The target is the protein component of ribonuclease P from a Tissierellia bacterium.

Target sequence: MTSLKRNYEFQRAYSRGRSALTKYFVLYVVKTRKSQNHVGFTVSKKVGNAVVRNRIRRRLKEAFRSIPITACCYDIVIVARSRAKTVNYTTLRTTMEKELGRLIR

Starting antibody Fv, with its heavy chain (HC) and light chain (LC) each numbered sequentially: VH: EVQLVESGGGLIQPGGSLRLSCAASGLTVSTYDMHWVRQAPGKGLEWVSVLQDSGPTDYADSVKGRFTISRNNSKNTLYLQMNSLRAEDTAIYYCARSIHGTFDSWGQGTLVTVSS VL: DIQMTQSPSSVSASVGDRVTITCRASQGIYAAVAWYQQKPGKAPQLLIYAAKNLQSGVPPRFSGSGSGTDFTLTITSLQPEDFASYYCQQTFDMDRPTFGGGTKVEIK

Structure prediction before any mutation:
């Protein structure tokens, strides 16, 4: 599993992907012909300053890396919402695991 | 089945106060974000206030400082205390449950009329 | 706050017609849009959540589309019970939700 790097990959997920809204983030998944899964994280400037946004991005990354994913192959984009600032890690992770399991089967 | 029932509306003079109640059944008000949304006669929907499941509140600018949202968990009831009422507060007031920002359950509304 | 600009404000249509209602958000809100139906004298009812998902019990003639800033509600074959007002709502900032101005669908 590697990171998404290109803006068009994010835009494709937003426009063509299946989505789920949660209290803490919006989740997008789109099937690809790539050889592995890729993940990207978006944290809008409206969520907070650079320190706050980097903390949220790190917590989303940590939660994602802890979730086993056996299905292939998808581009996955996780967009933070404002409630991501204050959510505890366990709730963030369990919410993410549930919604990923629902969307990438 | 979820049911939300508003009460406490009526006719009041400008400057007066009213407290609206929203009695819930089929859901526990303390476990959801709960909102008040109003609709002036012949007009669209206007958000008024939120009480988050975790406790924080927020208000539309037009009512901030005059209205207070609260709940009583033992009565499973949401409240809106409305002070310093103005003619422009005349509306049907709905309580609503939010699921991830979307209002999936609404009460029938209670009418508040503010006029001399 | 995020503004929602809804159009048209009203439409006259006949049973069987295709009706399209649009909303534009003042900033990108991803898929975070809901659509509501309101009949005269009644509370709003949820039709569509997360831009494209039908609420349970909503007939399949209703559909939602769009992402980012531009969103559409479509009724593919208008029925007599569909004459009502419709509202979009941004759900991205869930602590300060905002609604479009509404669209009244009237019988021709």

All structures and effects described here come from computational prediction and may not hold for real binding.

The first design combines HC H100Q, LC Q27Y and LC A50Y, and predicted affinity decreases. HC Q100 keeps its backbone hydrogen bond to target R81 but trades packing on T22 for packing and hydrogen bonding at L21. LC Y27 now lies against target K46, and LC Y50 reaches target S19 and L21, while LC A31 loses its backbone hydrogen bond to target Y28. We cannot single out one mutation, and the starting antibody remains our template.

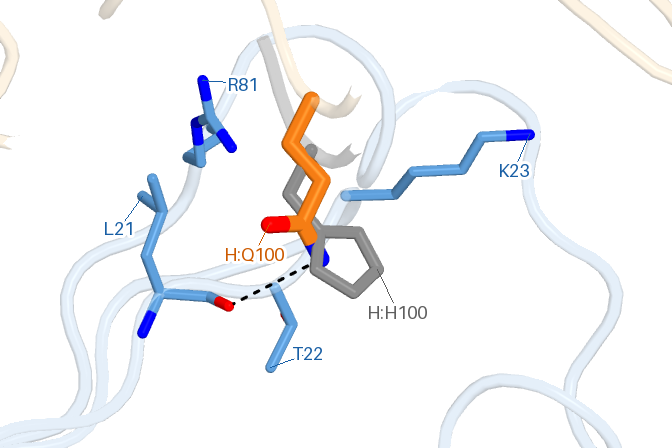
HC H100Q near target L21, T22, K23 and R81, with the old side chain in gray, the new one in orange and target residues in blue. The close-ups each come from a single predicted structure, whose polar contacts are dashed; the text follows the consensus of the predictions, so the two can differ.

Next, LC Y30I is predicted to impair binding. Isoleucine touches the same target residues as the tyrosine in this CDR-L1 position: Y14, Y28 and V79. But LC A31 loses its bond to Y28 and LC F92 loses its hold on target R81, despite new hydrogen bonds elsewhere. A branched side chain may fit this partly aromatic patch less well than a flat ring.

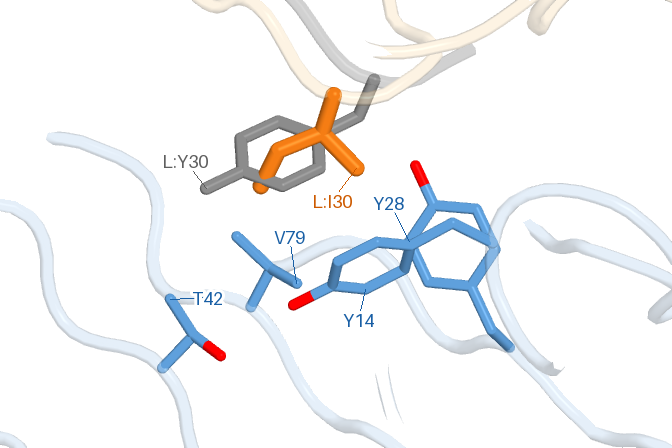
LC Y30I with target Y14, Y28, T42 and V79.

Putting together LC Q27N, Y30M and D95Q gives a large predicted loss. LC N27 makes no lasting contact, LC M30 misses target Y14, and LC Q95 gives up the aspartate's packing and salt bridge with target R83. Contacts from HC H100 and LC F92 to target R81 also go. Removing an acid beside an arginine is plausibly costly, though the mutations are not separated here.

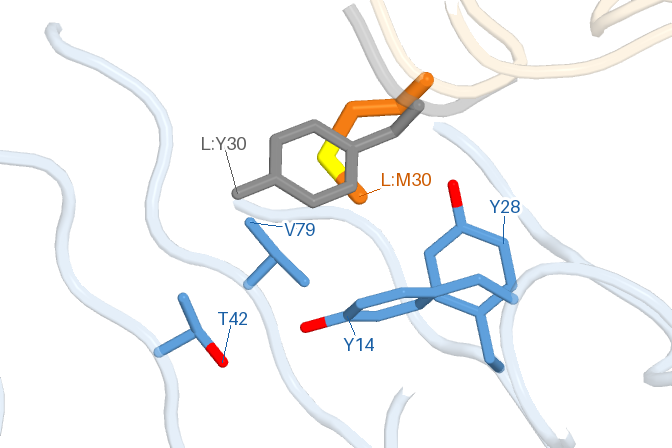
LC Y30M with target Y14, Y28, T42 and V79.

With LC A50H, the predicted effect is negative. The alanine in CDR-L2 only grazes target L21, whereas histidine hydrogen bonds to target S19. The contacts do not explain the loss, though both rings tried here have appeared in poorer designs, so a small residue may suit the site.

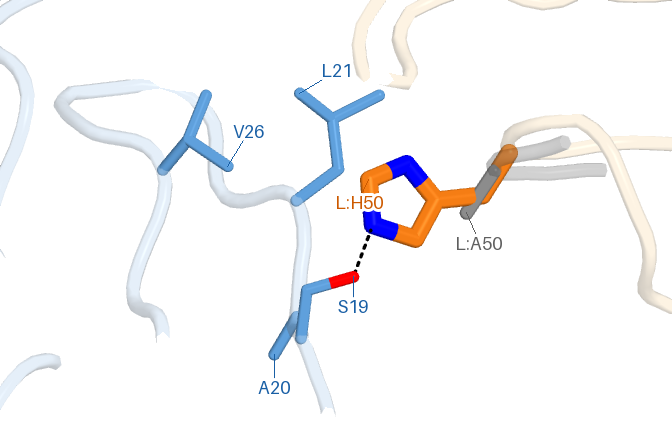
LC A50H with target S19, A20, L21 and V26.

Now take HC H100A, in CDR-H3: predicted affinity increases. Alanine retains the packing on target T22 and the backbone hydrogen bond to R81, and it adds packing on L21. That bond needs no particular side chain, and a methyl group may settle against the target more easily than a polar ring. This becomes the template.

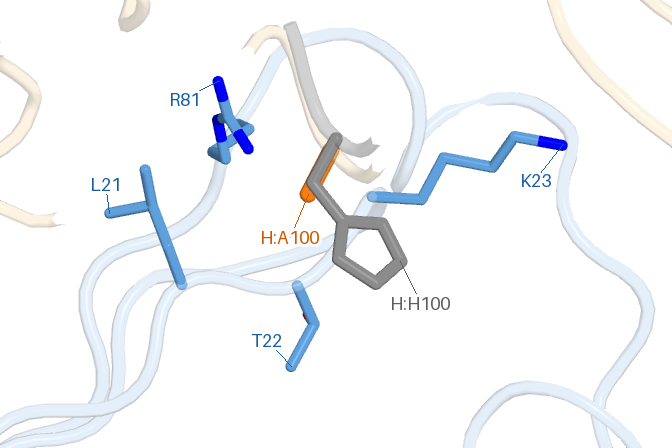
HC H100A with target L21, T22, K23 and R81.

HC T102L is predicted to be tolerated, with essentially no change. Leucine packs on target L21, which threonine scarcely reached, and LC K52 and N53 gain hydrogen bonds to the target. However, LC F92 lets go of target R81. These changes may cancel, and the template keeps its threonine.

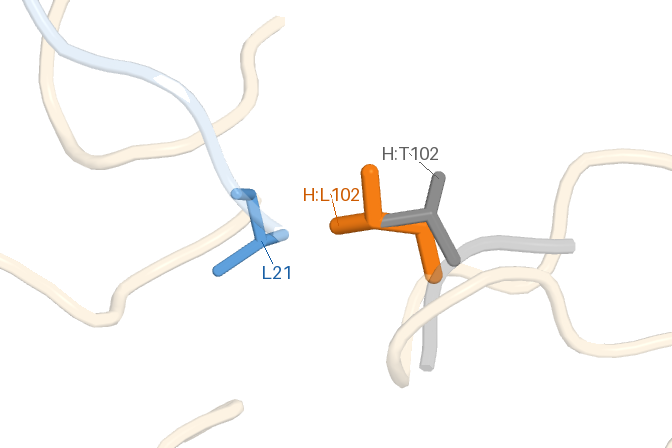
HC T102L beside target L21.

For LC F92L, we see a predicted loss. The phenylalanine in CDR-L3 packs on target V79 and R81, and its backbone hydrogen bonds to R81. Leucine leaves only a glancing contact with that arginine. A broad ring seems to cover this strand surface better and may hold the backbone in position.

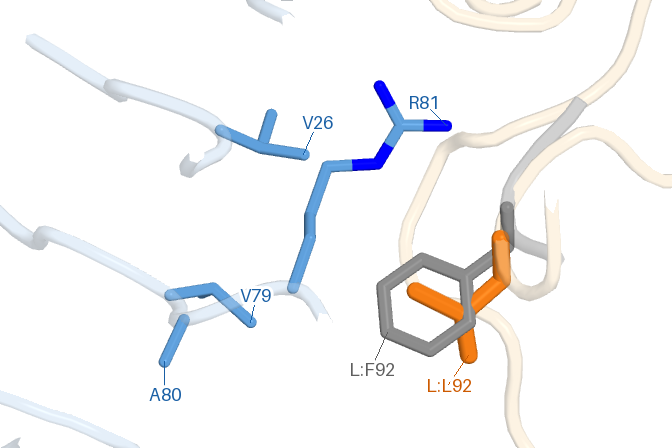
LC F92L with target V26, V79, A80 and R81.

On its own, LC Y30M is predicted to be damaging. Methionine keeps target V79 but loses Y14 and Y28, and LC F92 stops packing on target R81. A flexible hydrophobic chain appears to be a poor substitute for the ring.

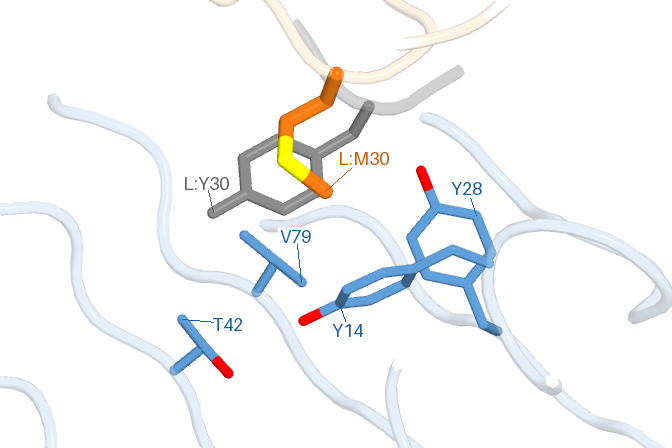
LC Y30M with target Y14, Y28, T42 and V79.

When LC Q27D, Y30I and T91Y are combined, predicted affinity falls. LC D27 only brushes target K46, as glutamine did, and LC I30 keeps the tyrosine's partners. LC Y91 retains its backbone bond to target R81 and adds packing on L21. As with Y30I alone, LC A31 loses its bond to target Y28 and LC F92 leaves R81, this time for target S44 and K46. The isoleucine could account for the loss, leaving the other mutations unresolved.

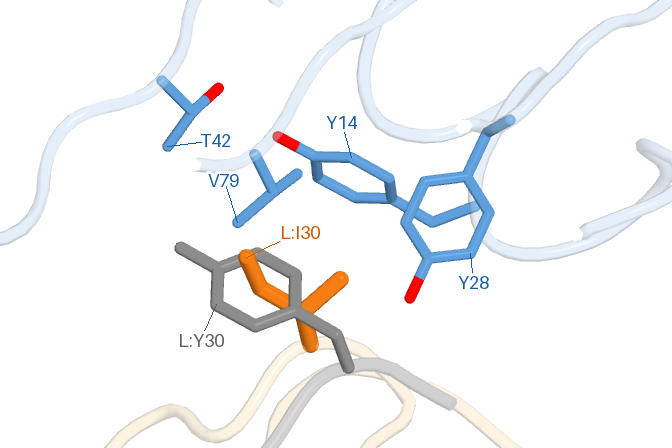
LC Y30I with target Y14, Y28, T42 and V79.

The predicted effect of LC K52W is negative. Lysine hydrogen bonds to the backbone of target S15, while tryptophan bonds to that of G17 and packs on G17, S19 and Y28. Meanwhile, LC F92 no longer packs on target R81. The added bulk in CDR-L2 may come at the expense of the fit in CDR-L3.

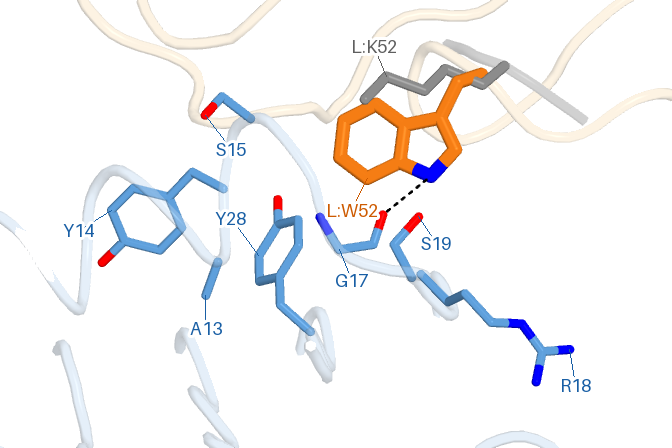
LC K52W with target A13, Y14, S15, G17, R18, S19 and Y28.

LC A31V is predicted to improve binding. Valine still packs on target Y28, though the backbone hydrogen bond to it disappears. Elsewhere, HC D33 gains a salt bridge to target K23 and LC A50 packs on target L21. A slightly larger hydrophobic group may seat the antibody better, and the Y28 bond seems dispensable. We carry this mutation into the template.

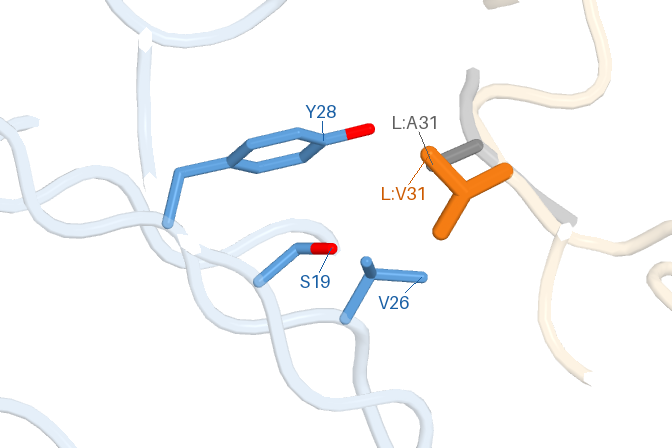
LC A31V with target S19, V26 and Y28.

Adding HC S30G, LC F92W and LC M94Q brings a predicted gain. HC position 30 has no stable target contact before or after. LC W92 keeps the packing on target V26 and R81, gives up V79, and restores a backbone bond to R81 that the template had lost. LC Q94 still packs on target K23, shifts from R83 to R81, and hydrogen bonds to the K23 backbone. A broad ring and a polar amide plausibly suit this spot, but the gain belongs to the set, and all three enter the template.

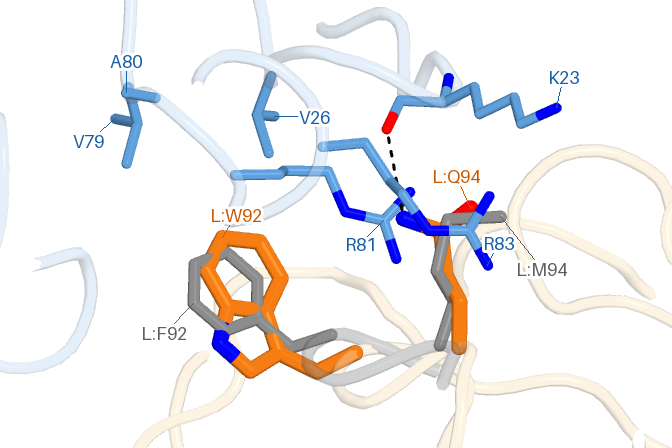
LC F92W and M94Q with target K23, V26, V79, A80, R81 and R83.

With LC A32I, predicted affinity decreases sharply. Alanine packs on target L21, and isoleucine extends to V26 and R81 as well. Despite some new packing elsewhere, HC D33 loses its salt bridge to target K23, LC Y30 leaves target Y28, and LC A50 leaves L21. The larger side chain probably crowds an already snug site.

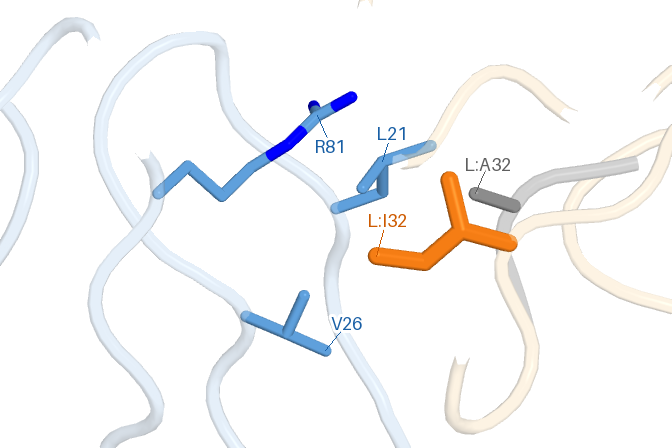
LC A32I with target L21, V26 and R81.

LC Y30G is predicted to weaken binding. The tyrosine's packing on target Y14, Y28 and V79 shrinks to a faint touch on Y28. Together with isoleucine and methionine, this suggests that the ring itself matters.

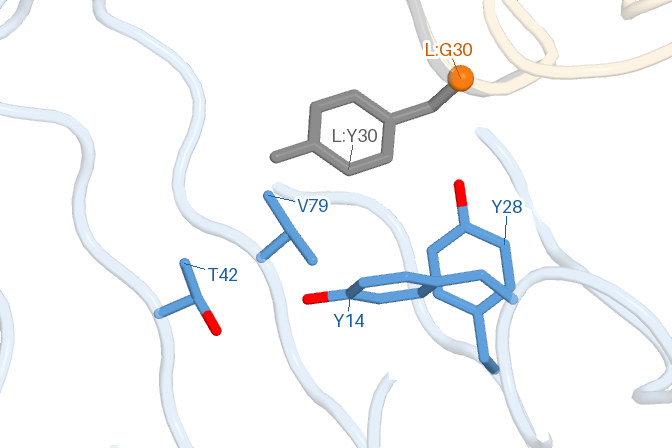
LC Y30G with target Y14, Y28, T42 and V79.

HC D53W, in CDR-H2, is predicted to be severely damaging. The aspartate's salt bridge to target K23 vanishes, and tryptophan finds no steady partner. The antibody shifts on the target, losing the contacts of HC D33 with K23, HC Q52 with R83 and LC Q27 with K46. Lost charge, added bulk or both may be responsible.

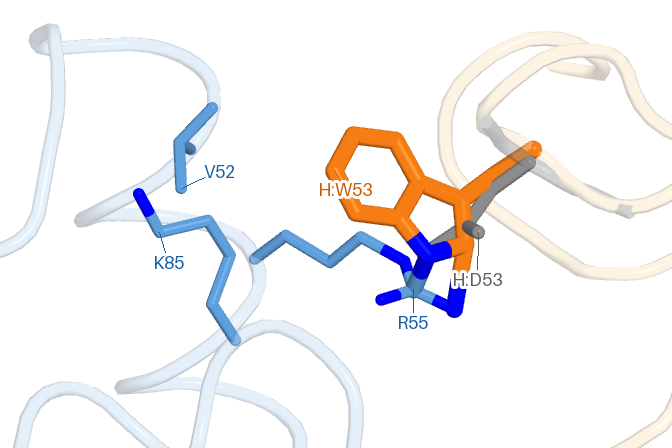
HC D53W, with the old binder laid onto the new pose and target V52, R55 and K85 drawn.

The best design therefore carries HC S30G and H100A with LC A31V, F92W and M94Q. Its predicted binding is far better than at the start, and its interface is modelled with confidence.

Final sequence: VH: EVQLVESGGGLIQPGGSLRLSCAASGLTVGTYDMHWVRQAPGKGLEWVSVLQDSGPTDYADSVKGRFTISRNNSKNTLYLQMNSLRAEDTAIYYCARSIAGTFDSWGQGTLVTVSS VL: DIQMTQSPSSVSASVGDRVTITCRASQGIYVAVAWYQQKPGKAPQLLIYAAKNLQSGVPPRFSGSGSGTDFTLTITSLQPEDFASYYCQQTWDQDRPTFGGGTKVEIK

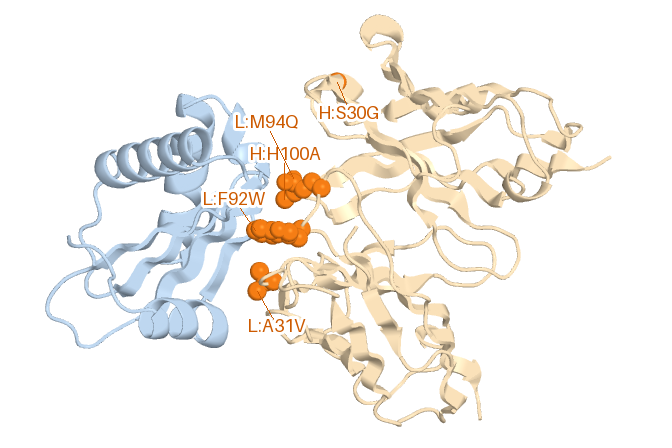
The final complex, with the target in pale blue, the binder in pale orange and side chains that differ from the start as orange spheres.

So what does this target want? The predictions favor acids at HC 33, HC 53 and LC 95, facing target K23 and R83. They favor tyrosine at LC 30 against target Y14, Y28 and V79, with valine beside it at LC 31. Around target R81, they favor a large aromatic at LC 92 and backbone hydrogen bonds from HC 100, LC 91 and LC 92, with glutamine fitting at LC 94 in the combination tried. Near target L21 and T22, alanine is preferred at HC 100, LC 32 and LC 50. The predictions argue against removing the acids, replacing the rings at LC 30 and 92 with non-aromatic residues, and adding bulk at LC 32, 50 or 52, even when it creates new contacts.